Biochemist: The target is a bacterial 2Fe-2S ferredoxin-type domain-containing protein.

Target sequence: MGHIVFIEHDGQEHIVNLIAGQTLMQLAVDNDIPGIDADCGGECACGTCHVMLQQKWFSVANKAEADELQMLDMTPERSATSRLSCRVKITDAMDGMAVHLPEFQM

Starting minibinder sequence: QSLADYLSRRDLEEAEEVFYDALREGKSPFEAMKAASTFLIYKHKDSKRARRYTWNFFMARRGDPYRAMEMVREMARRQ

Backbone model:
Amino acid sequence: MGHIVFIEHDGQEHIVNLIAGQTLMQLAVDNDIPGIDADCGGECACGTCHVMLQQKWFSVANKAEADELQMLDMTPERSATSRLSCRVKITDAMDGMAVHLPEFQM
Amino acid sequence: QSLADYLSRRDLEEAEEVFYDALREGKSPFEAMKAASTFLIYKHKDSKRARRYTWNFFMARRGDPYRAMEMVREMARRQ
């Protein structure tokens, strides 16, 4: 029923069906979204799943834990709303969420 | 299996310069190391393997920035 919008660095949009209970990374991978590499198999140890959320969605999402924050500290493009998408659990409250992708992943 | 497999001696030397310039500007050792890492990642933005190896190298050593940069210096010397 609901949707999530992935937005590439150049503004290209990819609208996908929201699936609650999945991670944001898994949803992106299942829908072949360019700009999320997820090469570490979802263990969130390699930093290849970086996304930026609009502030309102950043506030709705589950909070980043200390290990995620340490990886984000090393991320060149980190912004105030940066998350690792493998750590963002999708809920129905995220219907309409815009997810911005960096120019490239590590 | 090392930064030298993906980055030239010149690249490694420039990264070391970035590190020390950041320290002279008053940045913490961690921030200086991140500047060096970011420099290398952007210089090789067209090579996923170079970016990935660089990220992994510095991420694993983030707790000891001086040691990480000492290893960069040694790798540059071996080329």

Structural biologist: The structures and outcomes here are all computed predictions, untested by experiment.

Biochemist: Does the binder substitution M59L make binding tighter or looser?

Structural biologist: Neither; it is predicted to bind about as well. In helix 4, Leu59 keeps methionine's packing against the target's Met71 and Met74 but loses Gln70, and binder Arg62 loses its hydrogen bond to that glutamine. The starting design remains the running best.

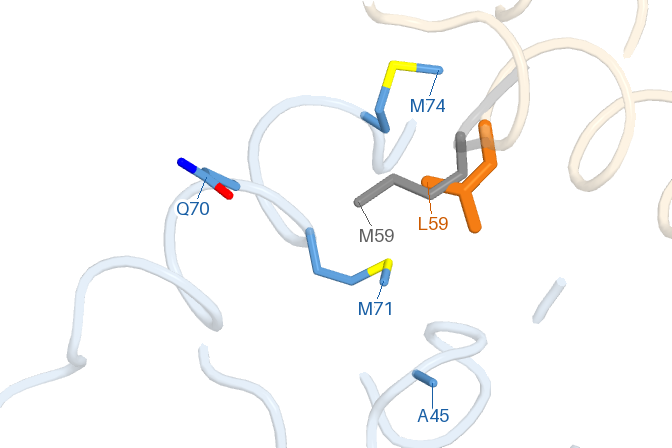
M59L near target Gln70, Met71 and Met74, with the old side chain gray, the new one orange and target residues blue. These views use one predicted model apiece and draw its polar contacts as dashes; the text goes by what most predictions agree on, which may be fewer bonds.

Biochemist: Suppose K48R is present. Is the binder poorer?

Structural biologist: No, it is predicted to be about as good. Binder Lys48, in helix 4, forms salt bridges with the target's loop residues Asp37 and Asp39. Arginine reaches only Asp37, but keeping the positive charge may be enough. Lys48 stays.

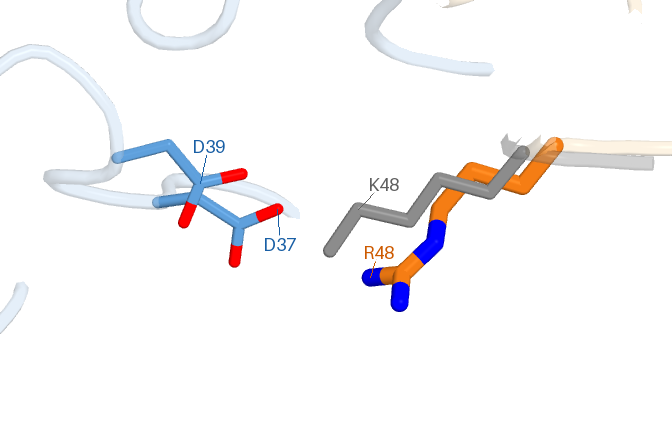
K48R beside target Asp37 and Asp39.

Biochemist: What is the impact of M59Y on binding strength?

Structural biologist: Predicted binding strength increases. Like methionine, Tyr59 lies against the target's helical Gln70, Met71 and Met74, and its ring may offer them a broader, more rigid surface. Elsewhere, binder Tyr42 gains a hydrogen bond to target Glu77. This design becomes the running best.

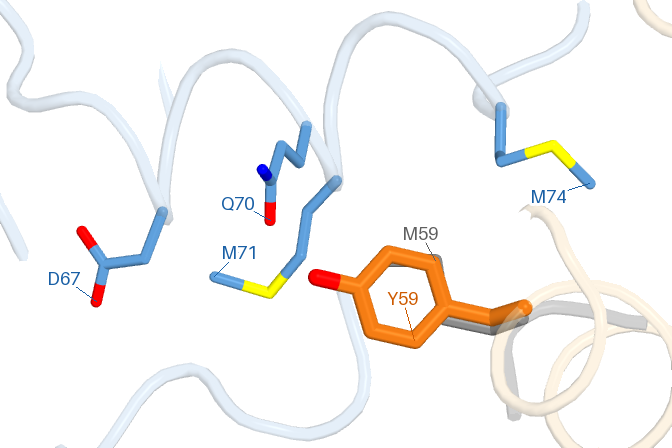
M59Y with target Gln70, Met71 and Met74.

Biochemist: Are K34Y and K48N together favourable?

Structural biologist: No, they are strongly unfavourable in the prediction, which finds no reliable bound arrangement. Binder Lys34, in helix 3, normally hydrogen-bonds to the backbone of target Asp73 and touches Met74, while binder Lys48 supplies salt bridges. Removing two positive charges facing acidic residues plausibly hurts, though neither substitution can be blamed alone. Both are dropped.

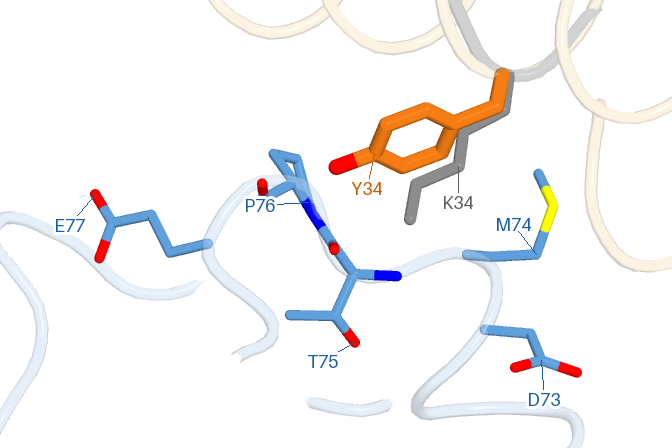
K34Y, with the variant overlaid on the earlier design's pose, near target Asp73 and Met74.

Biochemist: Should K45H be avoided?

Structural biologist: Not necessarily; it is predicted to be neutral. The binder's loop residue Lys45 rests on target Phe104, whereas histidine makes no consistent contact. Binder Tyr42 loses target Pro76 and Glu77, while binder Trp55 gains a hydrogen bond to the backbone of target Met74, perhaps compensating. The running best is unchanged.

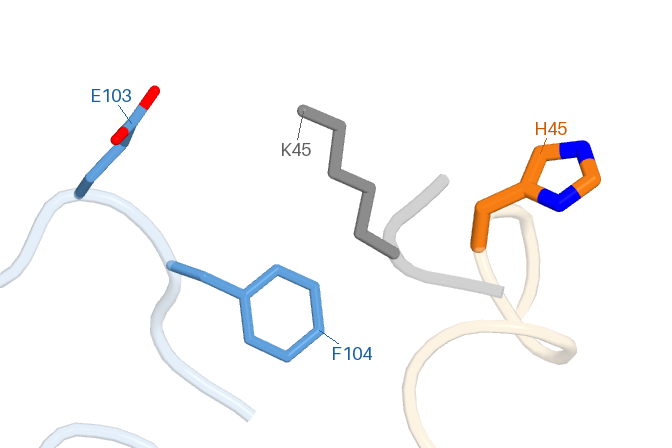
K45H beside target Glu103 and Phe104.

Biochemist: With F30M and I41R, is binding tighter or looser?

Structural biologist: Much looser, by prediction, and the binder cannot be placed with confidence. In its helix 3, Phe30 ordinarily covers target Asp73 and Met74, and Ile41 meets target Phe104 and Met106. A charged arginine probably suits that nonpolar patch poorly, but losing the ring may matter too. Neither is kept.

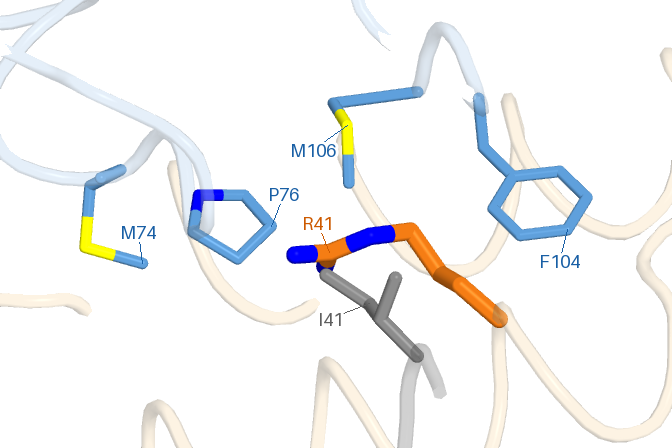
I41R near target Pro76, Phe104 and Met106.

Biochemist: Suppose F30D and F58L are present. Does the binder become poorer?

Structural biologist: Yes, far poorer in the model, with no dependable complex. Binder Phe58, in helix 4, only grazes target Met74. Aspartate at binder position 30 would replace a packing ring with a negative charge beside target Asp73, making it the likelier cause, although the pair does not isolate it. Both are discarded.

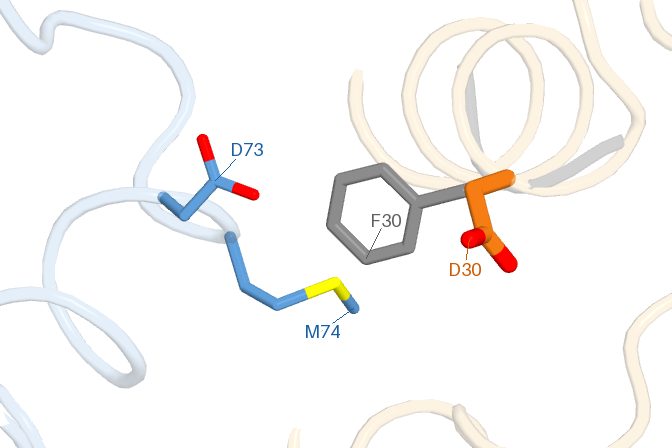
F30D beside target Asp73 and Met74.

Biochemist: How do Y42W, K45I, R52D and Y59V together affect binding strength?

Structural biologist: Predicted strength decreases, and the binding geometry becomes uncertain. Binder Arg52, in helix 4, forms a salt bridge with target Asp39, which aspartate could repel. Valine offers the target's methionines less surface than Tyr59, and the other substitutions alter residues touching target Phe104. Their effects cannot be separated, and none is carried forward.

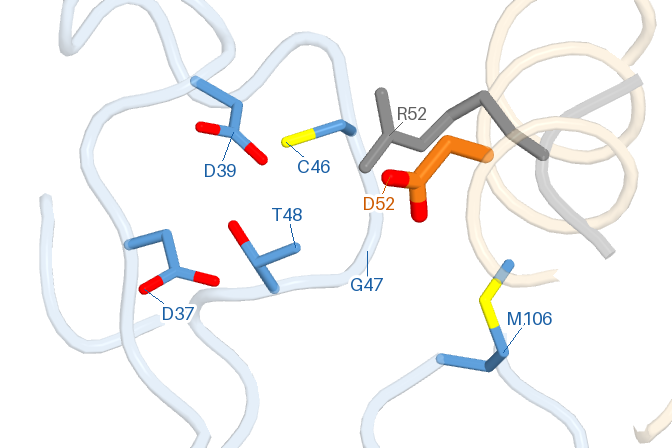
R52D near target Asp39, Cys46 and Thr48.

Biochemist: Is T38I a favourable change?

Structural biologist: It is predicted to be neither favourable nor harmful. In helix 3, isoleucine sits against target Pro76, as threonine does. Binder Tyr42 loses target Pro76 and Glu77, and binder Arg51 loses its hydrogen bond to the backbone of target Gln105, possibly offsetting any benefit from added nonpolar surface. Thr38 stays.

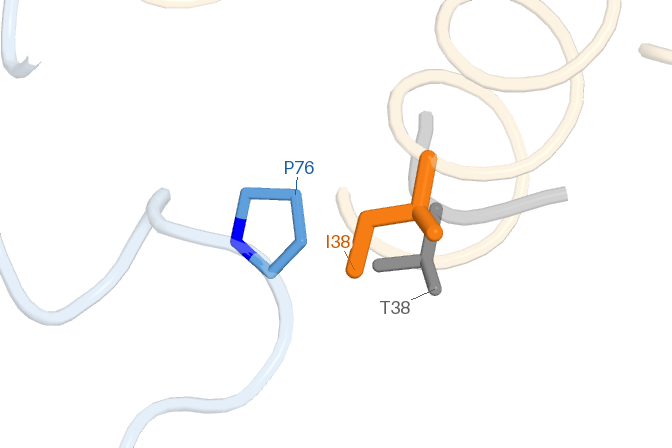
T38I beside target Pro76.

Biochemist: Should F30I with Y59R be avoided?

Structural biologist: Yes, predicted binding drops. Ile30 loses phenylalanine's contacts with target Asp73 and Met74, and Arg59 keeps the target's Met71 and Met74 but not Gln70. Among other shifts, binder Arg52 loses packing against target Asp39 and Thr48. Removing both rings probably leaves the target helix less well covered. The running best stands.

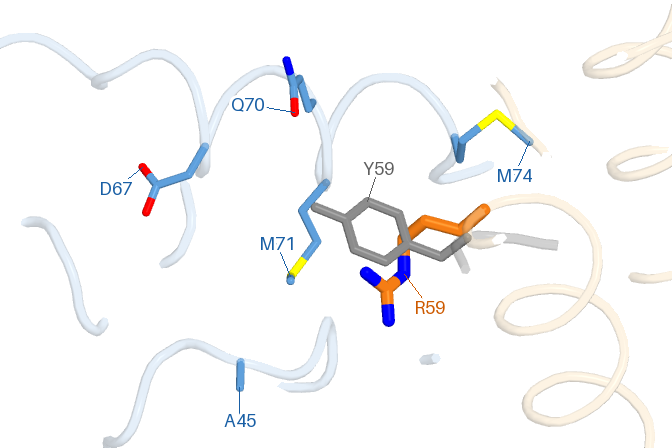
Y59R near target Gln70, Met71 and Met74.

Biochemist: Does a design with R52K and W55F bind more tightly or more loosely?

Structural biologist: Neither; computed binding is about the same. Lys52 touches target Cys46 instead of pairing with Asp39. In helix 4, Phe55 lacks tryptophan's hydrogen bond to the Cys46 backbone but still meets target Met71, Met74 and Met106. That suggests these polar contacts are dispensable here. Neither substitution is adopted from this design.

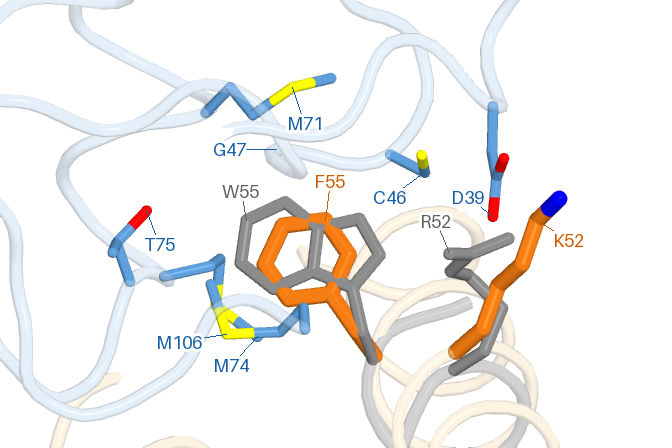
W55F and R52K with target Asp39, Cys46, Met71, Met74 and Met106.

Biochemist: Suppose T38L and W55F are present. Is this a poorer binder?

Structural biologist: No, it is predicted to be better, and becomes the running best. Leu38 retains the contact with target Pro76, and Phe55 fits against target Cys46, Met71, Met74 and Met106 without tryptophan's hydrogen bond. Binder Lys34 gains a salt bridge to target Asp73, although binder Glu31 brings a like charge nearby. Leucine may fit the proline better, but the gain belongs to the pair.

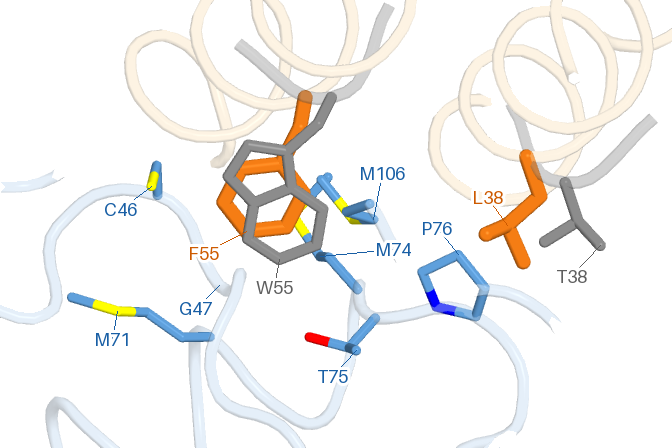
W55F and T38L with target Cys46, Met71, Met74, Pro76 and Met106.

Biochemist: What does Y42H do to binding strength?

Structural biologist: Modelled strength decreases. Binder Tyr42, in helix 3, spans target Pro76 and Phe104 and hydrogen-bonds to the Glu77 backbone. Histidine retains only Phe104, so it is probably too short to bridge these target loops. Tyr42 stays.

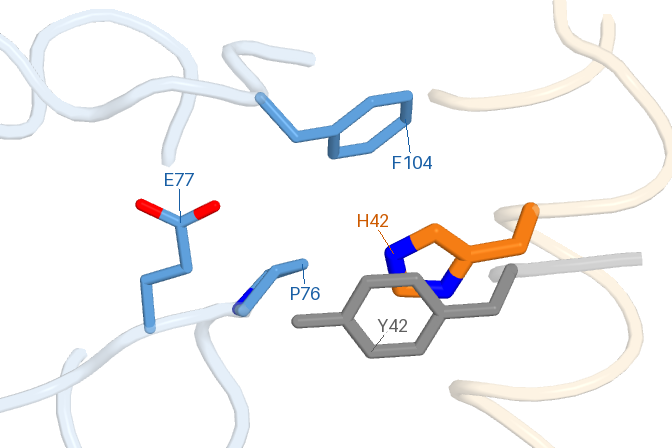
Y42H beside target Pro76, Glu77 and Phe104.

Biochemist: Is the combination of R10E, F30Y, T54I and Y59F favourable?

Structural biologist: Yes, it is predicted to be favourable, and all four enter the running best. Tyr30 keeps the packing against target Met74 and adds a hydrogen bond to Asp73. Phe59 meets the same target residues as tyrosine, suggesting that hydroxyl is unnecessary. Binder positions 10 and 54 make no stable target contact before or after. The new hydrogen bond could explain the gain, but it is not isolated.

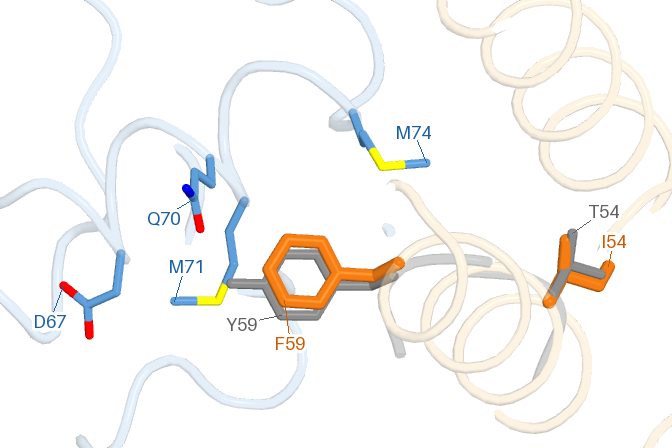
Y59F and T54I, with target Gln70, Met71 and Met74.

Biochemist: Should the reversal E10R be avoided?

Structural biologist: Not necessarily; the prediction is neutral. Binder position 10, in helix 2, does not engage the target with either charge, so the preceding gain probably comes from among the other three substitutions. Glu10 stays.

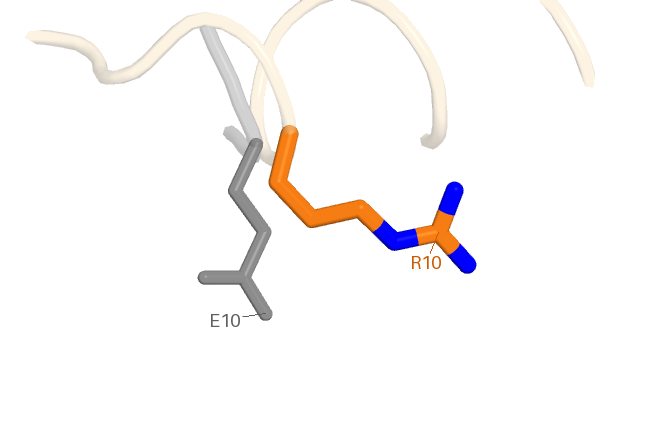
E10R, with no target residue near enough to show.

Biochemist: Do F55W and F59M make binding tighter or looser?

Structural biologist: Far looser, according to the model, with no trustworthy placement. Binder Phe55 and Phe59 both press against target Met71 and Met74, and a bulkier tryptophan with a flexible methionine may disturb that fit. Yet both residues contact the target in the starting design, so the contacts do not explain the size of this loss. The phenylalanines stay.

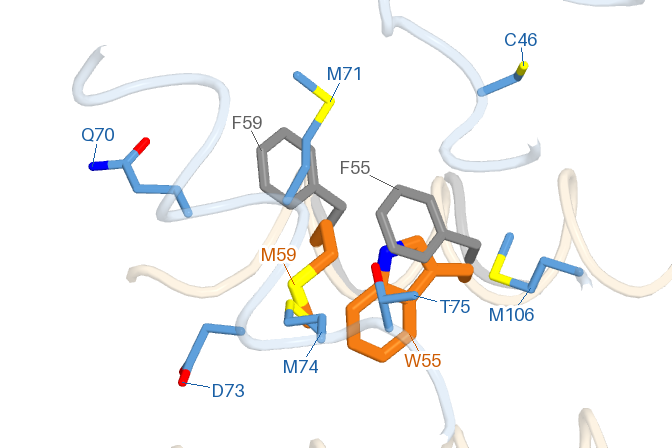
F55W and F59M, with the variant overlaid on the earlier design's pose, near target Met71, Met74 and Met106.

Biochemist: Which design ranks highest overall?

Structural biologist: The one carrying R10E, F30Y, T38L, T54I, W55F and M59F relative to the start. It is predicted to bind far better than the starting design, with a confidently modelled interface.

Its sequence: QSLADYLSREDLEEAEEVFYDALREGKSPYEAMKAASLFLIYKHKDSKRARRYIFNFFFARRGDPYRAMEMVREMARRQ

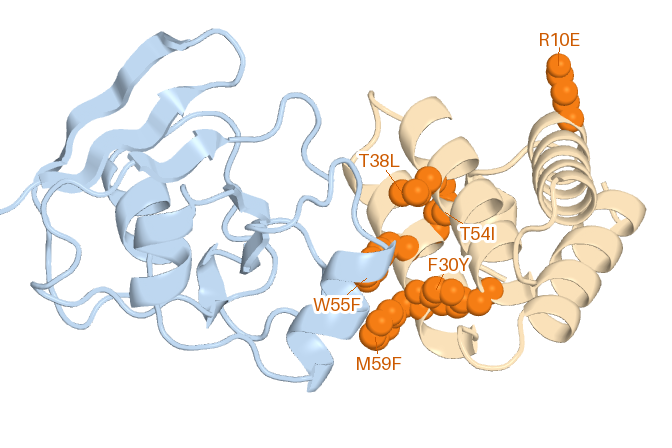
The final complex, with the target pale blue, the binder pale orange and side chains that differ from the start as orange spheres.

Biochemist: What does this target want from a binder?

Structural biologist: The predictions favour aromatic rings around the target's methionines: phenylalanine at binder positions 55 and 59, and tyrosine at 30, where it also hydrogen-bonds to target Asp73. Across the target's Pro76, Phe104 and Met106, they favour nonpolar side chains such as binder Leu38 and Ile41, together with the reach of Tyr42. Around this core, binder Lys34 and Lys48 pair with target Asp73 and Asp37 respectively, and arginine serves about as well at 48. Binder Arg51 and Arg62 add hydrogen bonds.

The predictions disfavour histidine at binder position 42 and restoring Trp55 and Met59 together. Less certainly, because these changes come only in combinations, they also argue against losing the ring at 30, putting charge at 41, removing both lysines at 34 and 48, or placing aspartate at 30 or 52, opposite the target's own aspartates.